A Helical Minibinder for a Blue-Light Sensor

We began with a minibinder of 63 residues, largely helical, that had no settled way of sitting on its target. It could not be placed reliably against any one patch of the surface. The target came from Roseobacteraceae and belongs to the family known as sensors of blue light using FAD.

Here was the target: MEYLVYRSKALVLPDSASCQSIVAISAMKNLLFGLTGFLHVEDGLFIQYLEGPPRQLWDLYSRLQFDERHTNMKLLGHGELRRPRFRKWSMGYSSSNVMSLKEFMAEATFKKTPEQASCAEAIWFLMGASARIDLGISSSV

And here was the starting binder: SPYDESSKEQKEILKMQREIIKKNPKLSKFMIELILLFESKLKELGMPEAKEAIEIVDELAKQ

Backbone model:
Amino acid sequence: MEYLVYRSKALVLPDSASCQSIVAISAMKNLLFGLTGFLHVEDGLFIQYLEGPPRQLWDLYSRLQFDERHTNMKLLGHGELRRPRFRKWSMGYSSSNVMSLKEFMAEATFKKTPEQASCAEAIWFLMGASARIDLGISSSV
Amino acid sequence: SPYDESSKEQKEILKMQREIIKKNPKLSKFMIELILLFESKLKELGMPEAKEAIEIVDELAKQ
Repeated sequence: MEYLVYRSKALVLPDSASCQSIVAISAMKNLLFGLTGFLHVEDGLFIQYLEGPPRQLWDLYSRLQFDERHTNMKLLGHGELRRPRFRKWSMGYSSSNVMSLKEFMAEATFKKTPEQASCAEAIWFLMGASARIDLGISSSV
Repeated sequence: SPYDESSKEQKEILKMQREIIKKNPKLSKFMIELILLFESKLKELGMPEAKEAIEIVDELAKQ
């Protein structure tokens, strides 16, 4: 199986009805195509991880490039994967109320903006956000 | 072995965490939490690298 990570400019607000619709529709499509993933929305930024069968994965990526709910899509990385990282998530979701990407990237060791996240840093953050949801922990930020 | 199934990115993240911990004797509460959350996710996946990183964080917490 393969994975990819991308970022884009979000044209919808976090936790909005439009954003909830994106997540619900993505979850249904991912279930049909054997895909799993996680989406984070913060301060006009989407960061998304997707994984699964290569054909369905890259077909989805191509269709996302024409989705009007975001723009300026950039692939951060991709590769081969033996087991899914987000097995329980047809499409997981977080915003800054779960965990702040801005705060994570601003830490003294990185000193970066969210737009400067590497593929590995994005995966680290998204796995952390998913773990907070699994443990019932939420950010006060 | 679950280790043979680890991704390149997970190994890179674990390496970055080890270097951050070694170079920063006092980590922010937020960074400590993120390291522990990532390690708990690796444990859920059955990856042995998670044990080593948690031991390092636990030793720093005793200081």

Nothing was measured at the bench; every structure and every effect on binding was computed.

The first design made two swaps, Q17W in the binder's first helix and L37M in its second, and they were predicted to render it less potent at binding. A polar amide became a bulky aromatic ring, and a branched hydrophobic side chain became a more flexible one. Neither binder could be placed reliably, so contacts offered no explanation. We kept the starting design.

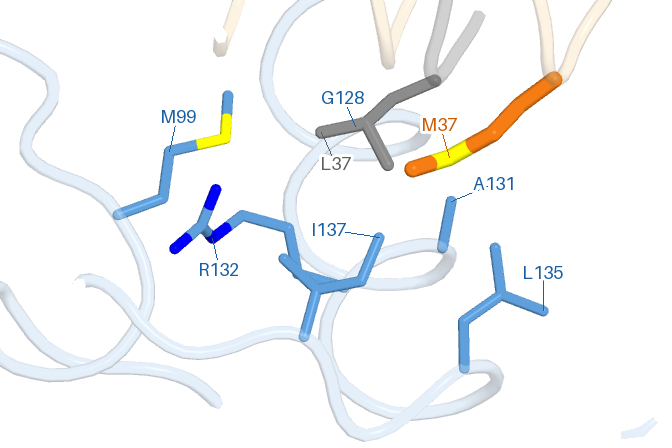
The binder's L37M swap, with the old side chain in gray, the new one in orange, and target residues including M99, A131 and R132 in blue. Throughout, dashed lines are the polar contacts of just the one model drawn; the description keeps to bonds found in a majority of the models.

Next came F30Y, in the second helix, and against the starting design the predicted binding advantage went to the start. Tyrosine added only a hydroxyl to the ring, but with the binder's position still uncertain, we could not say what that hydroxyl met.

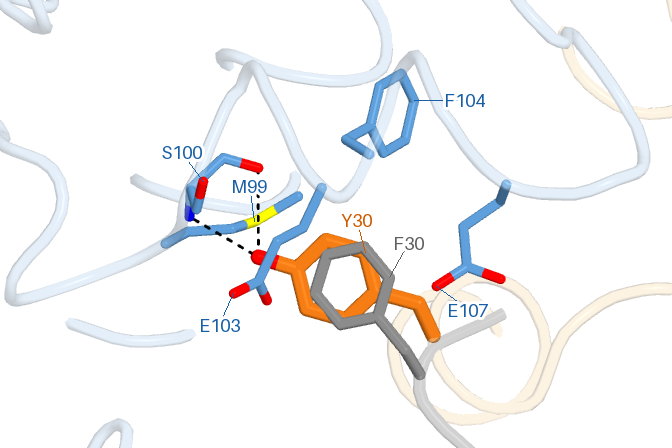
F30Y on the binder, beside target residues M99, S100, E103, F104 and E107.

The following design paired F30H with its neighbor M31N, and in terms of predicted binding it was a step backward. Both hydrophobic side chains became more polar. That may have removed surface useful for docking, although there was still no dependable complex in which to check.

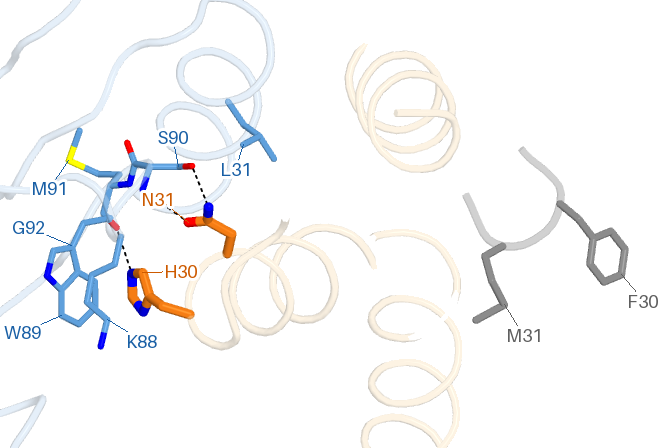
F30H and M31N near target residues K88, W89 and M91, with the old binder laid onto the new pose.

Once the binder acquired S6Q, early in the first helix, the complex was expected to be more stable. Glutamine reaches farther than serine and can both donate and accept hydrogen bonds, yet here it made no consistent contact with the target, so its contacts did not explain the gain. This became the best design so far, and it sat definitely enough for us to read an interface.

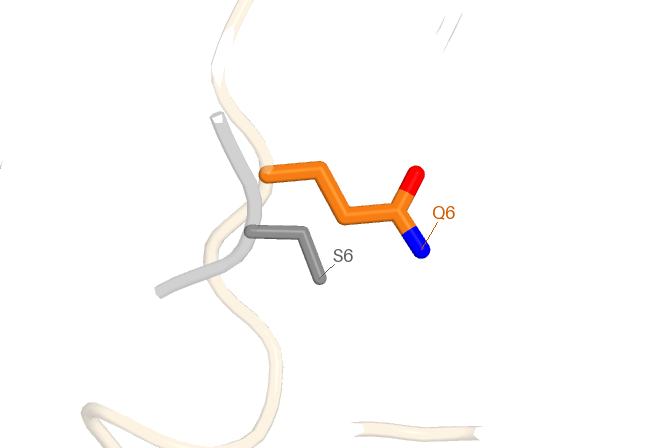
The binder's S6Q swap, with no target residue near enough to be drawn.

Engineered into that design, K41Q loosened the modelled binding. From the second helix, the lysine had rested against the target's M127 and formed a salt bridge with its D134. Glutamine lacks the positive charge, and the variant no longer settled into a clear position, which suggested that the charge pair helped locate the helix.

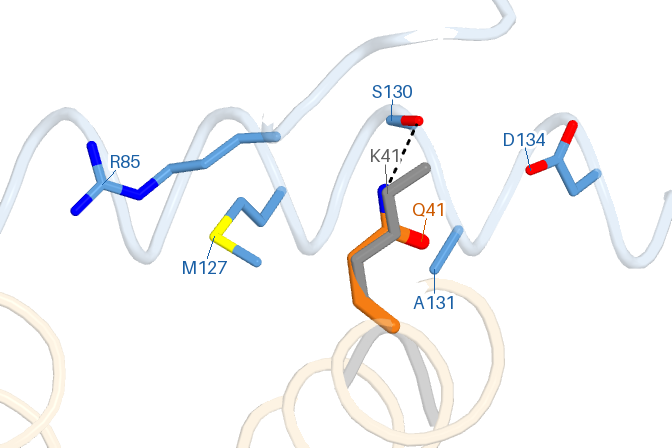
K41Q on the binder, with target residues including M127, A131 and D134.

Relative to the best design so far, F30L with M31I was predicted to bind far worse. The binder's F30 had lain against target residues M99, E103, F104 and E107, and its M31 against the target's F104, E107, F110 and W124. Both replacements were hydrophobic, yet the docking became uncertain. This aromatic patch probably cared about shape as well as greasiness, though neither swap could be blamed alone.

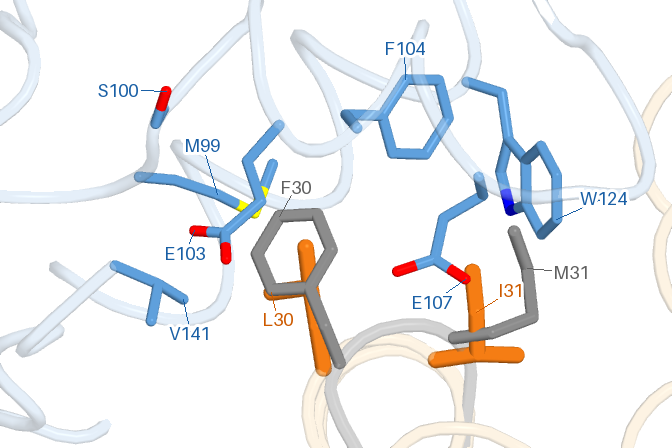
The binder swaps F30L and M31I, among target residues including M99, F104, E107 and W124.

Back on the first helix, E5D and Q17M together rendered the binder far less potent at binding, by prediction. Its E5 had touched the target's R82, and its Q17 the target's W124. One swap shortened an acidic side chain and the other removed an amide. With no trustworthy placement afterward, we could not tell whether reach or polarity mattered more.

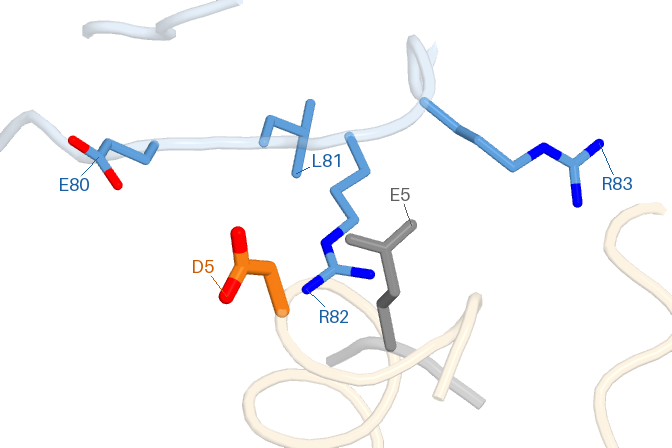
E5D near target residues E80 through R83, with the variant laid onto the earlier design's pose.

Then L34M and L37F, both in the second helix, went up against the best design so far, and the variant had a large advantage in predicted binding. M34 kept the leucine's contacts with target residues M99, F104 and W124, including a backbone hydrogen bond to W124, and also reached F125. F37 still met the target's G128, A131 and R132, and extended to M99, L135 and I137.

Elsewhere, the binder's S7 lost a hydrogen bond to target R85, and its E33 lost a salt bridge with target R132. Broader hydrophobic packing plausibly outweighed those losses, though the credit belonged to the pair. Both swaps were carried forward with S6Q.

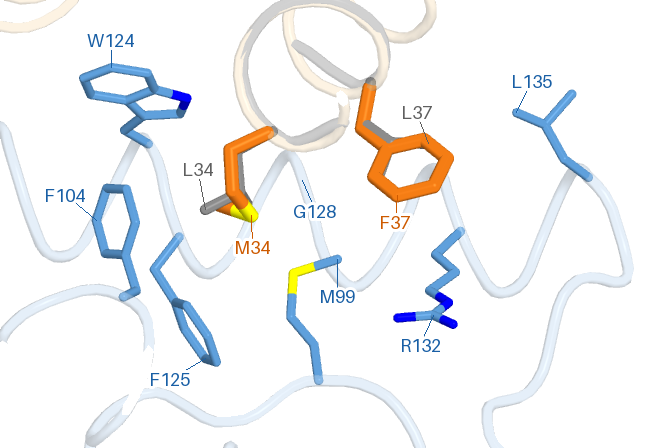
L34M and L37F on the binder, with target residues including F104, W124, F125 and L135.

For computed binding, the next swap, E44L, was a large step backward. This glutamate in the second helix had sat close to the target's D134, so removing a like charge might have looked helpful. Instead, the binder lost its defined position. That contact did not explain the result; perhaps leucine was a poor match for such charged surroundings.

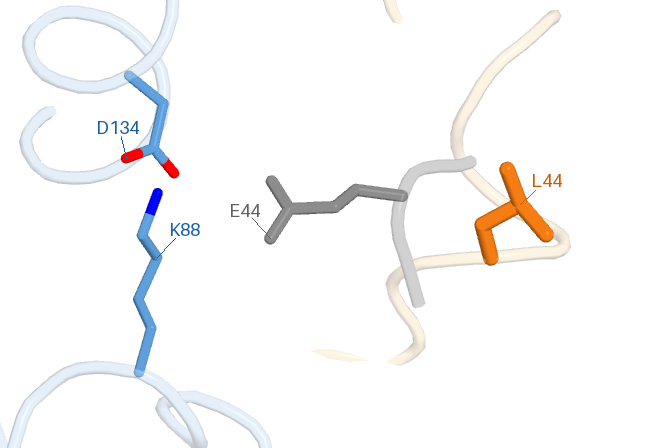
E44L beside target residues K88 and D134, with the variant laid onto the earlier design's pose.

With F30K in the second helix and M47Y in the loop after it, the complex was predicted to be less stable. K30 formed a salt bridge with the target's E103 but gave up the ring's broad packing, and the binder's M31 lost touch with target F104. At binder position 47, contact shifted from the target's R85 to its R83. A charge pair may have been poor compensation for the ring, although the loop swap could also have contributed.

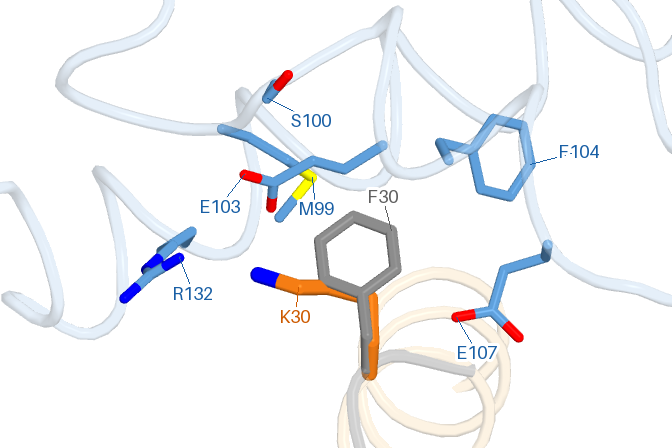
F30K on the binder, with target residues including M99, E103, F104 and E107.

Built into the best design so far, E9D and F37L tightened the predicted binding. In the first helix, the shorter D9 kept a hydrogen bond to target Y3 and contact with I123, gave up packing against Y3, C119 and A120, and gained a salt bridge with R85. Nearby, the binder's E5 now met target G79, while its Q6 gained hydrogen bonds to the target backbone at E80 and R83.

Binder position 37, a leucine again, drew back to the target's G128, A131 and R132. The phenylalanine's extra reach was apparently dispensable here, and a better-seated first helix was a plausible source of the gain. The best design so far now carried S6Q, E9D and L34M.

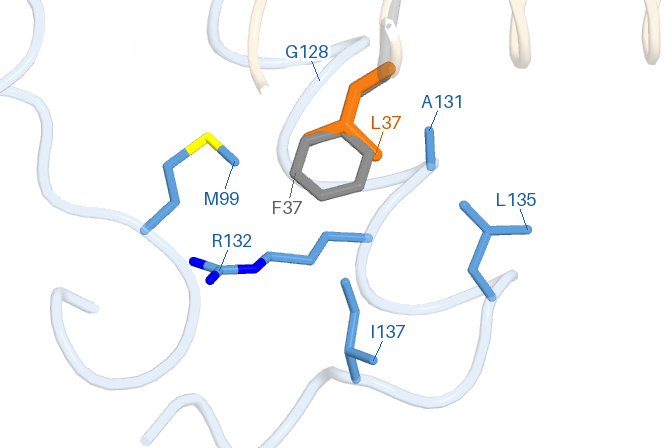
The binder's F37L swap, with target residues including G128, A131, R132 and L135.

Compared with that design, Q6M with E33Y was expected to bind worse. Q6 had nestled along the target's E80 to R85 stretch, hydrogen bonding to its backbone, whereas methionine only grazed R85. In the second helix, Y33 leaned on target R132 but could not keep the glutamate's salt bridge. The binder's E5 found a salt bridge with target R83, while its D9 lost the one with R85. Lost polar pairing on either helix could have been responsible.

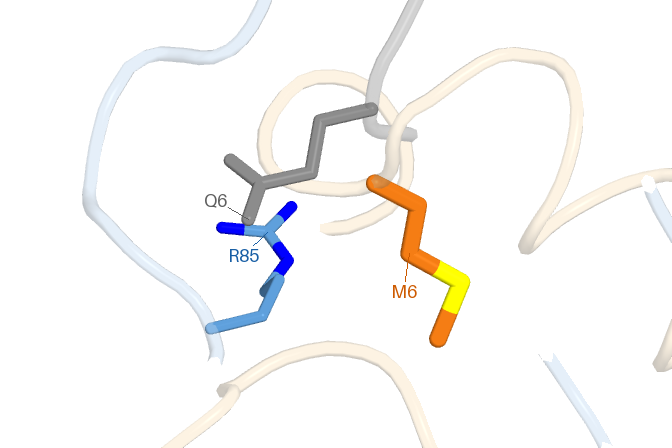
Q6M and the target's R85, with the old binder laid onto the new pose.

L37P was predicted to leave the binder far less potent at binding. The leucine had covered target residues G128, A131 and R132, and with proline no reliable complex emerged. Proline lacks the backbone amide hydrogen that a helix relies on, so it probably disturbed the second helix as well as removing that packing.

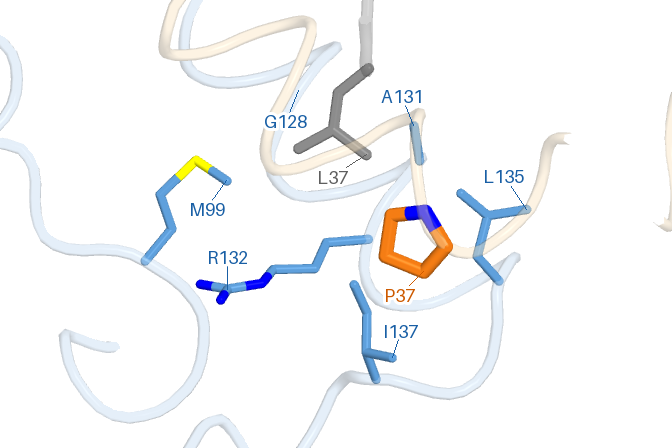
L37P near target residues G128, A131 and R132, with the variant laid onto the earlier design's pose.

Q6S with L36I, set against the best design so far, came out roughly tied in predicted binding. Binder position 36, in the second helix, had no lasting contact with the target before or after. Serine gave up the glutamine's whole network along the target's E80 to R85 stretch, while the binder's L45 picked up target R87. Those hydrogen bonds thus seemed less essential than they looked. We stayed with Q6 and L36.

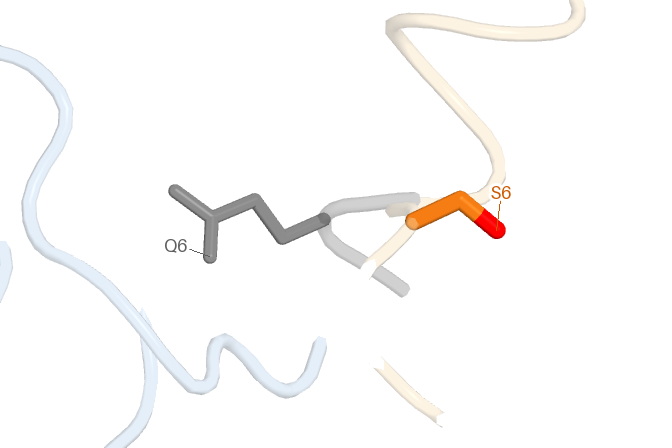
Q6S, with the old binder laid onto the new pose and no target residue close enough to show.

In terms of modelled binding, D9E with Q10D was a step back. The longer E9 returned to target residues C119 and A120 and lost its salt bridge with R85. Next door in the first helix, D10 made a salt bridge with that arginine in place of the glutamine's hydrogen bond. The binder's Q6 also lost backbone hydrogen bonds with target E80 and R85. Apparently, supplying the charge from a neighboring position did not preserve the fit.

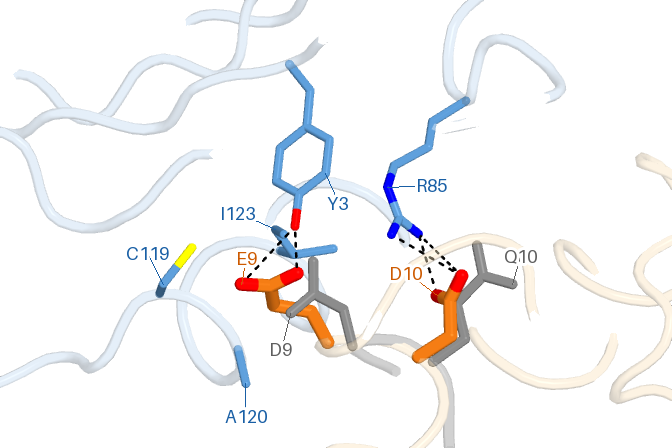
The binder swaps D9E and Q10D, with target residues Y3, R85, C119, A120 and I123.

Given I20L in the first helix and M34Q in the second, the complex was expected to be about as stable as before. L20 left the target's T109 and W124 for A108, and the binder's K23 took up contact with T109. Q34 retained target M99, F104 and W124 but missed F125. Glutamine is close to methionine in length, which may be why it could stand in. Neither swap was kept.

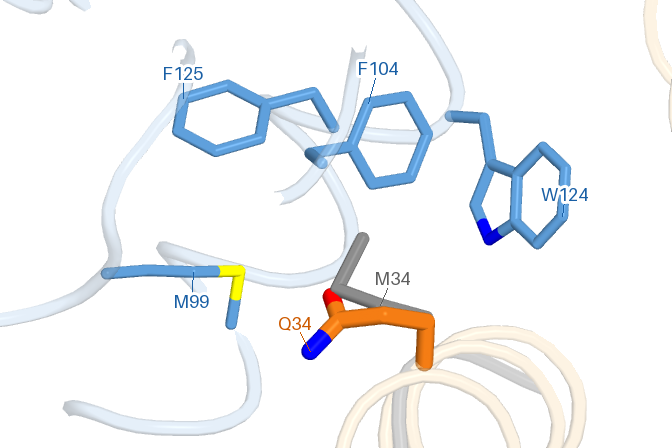
M34Q on the binder, with target residues M99, F104, W124 and F125.

Introduced together, Q17Y and G46E greatly loosened the predicted binding. Y17 still lay against the target's W124, and E46, in the binder's loop, kept the backbone hydrogen bond to target R83. The binder's M16 gained contact with W124 while its I13 lost target I123. These modest changes hardly explained so large a drop. The ring may have crowded the first helix, or the loop may have needed glycine's flexibility.

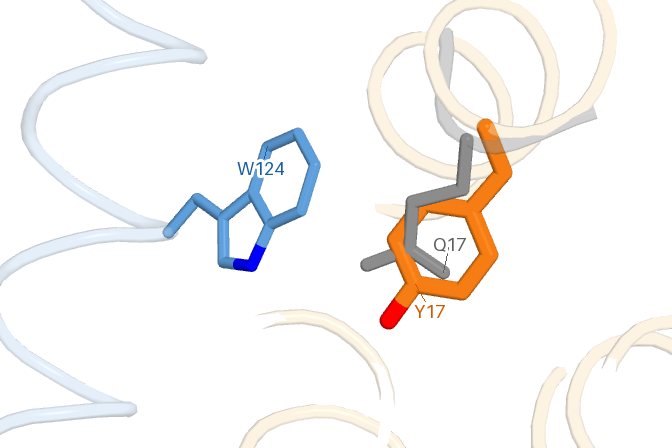
The binder's Q17Y swap beside the target's W124.

Relative to the best design so far, Q6V with L45Q was computed to bind far worse. Valine, which is nonpolar and poorly suited to helices, held none of Q6's contacts. At the end of the second helix, Q45 traded the leucine's packing against target R85 for a hydrogen bond to its backbone. The binder's E5 and M47 also came away from target G79 and R83, respectively. Since serine had shed the same Q6 contacts in a design that tied, valine itself or the loss of L45 was the likelier cause.

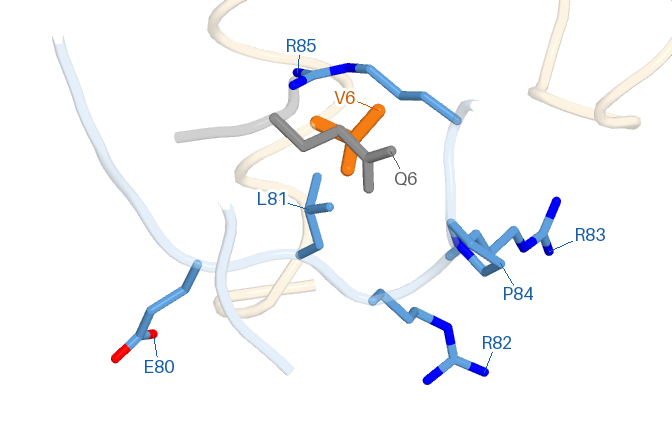
Q6V on the binder, alongside target residues E80 through R85.

The best design overall was therefore the one carrying S6Q, E9D and L34M. It had a confidently modelled interface and was predicted to bind far better than the start.

Its sequence was: SPYDEQSKDQKEILKMQREIIKKNPKLSKFMIEMILLFESKLKELGMPEAKEAIEIVDELAKQ

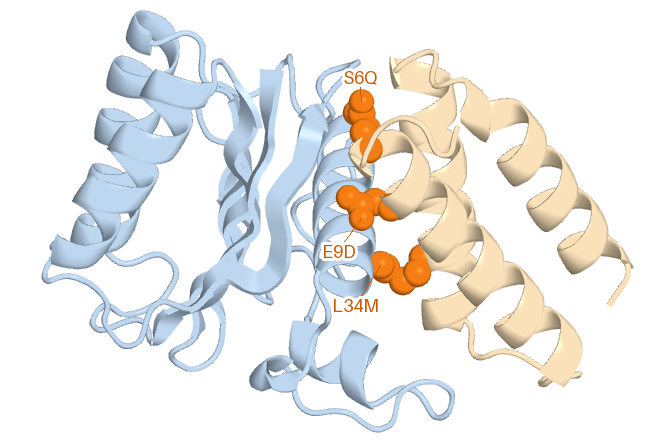
The whole final complex, with the target in pale blue, the binder in pale orange, and side chains that differ from the start as orange spheres.

So what did this target want? The predictions favored a hydrophobic binder face laid across the target's M99, F104, W124 and M127 and continuing to A131. The second helix supplied most of it, with phenylalanine at 30 and 38, methionine at 31 and 34, and leucine at 37, while I13, Q17 and I20 of the first helix closed around the same tryptophan. There was some latitude, since glutamine at 34 and phenylalanine at 37 were each accommodated alongside another swap.

Around that core, the predictions favored polar partners: a short acid at binder position 9 for the target's Y3 and R85, glutamate at 33 for its R132, lysine at 41 for its D134, and glutamate at 44, which paired with target K88 in the final complex. Glutamine was favored at binder position 6, although serine could serve in the later background.

They argued against proline at binder position 37, tyrosine at 30, and removing the charge at 41 or 44. Less directly, because those swaps came in pairs, they also discouraged other replacements for F30 and M31, hydrophobic or aromatic side chains at 6 and 17, and disturbing L45 and G46, where the binder's second helix turned into a loop.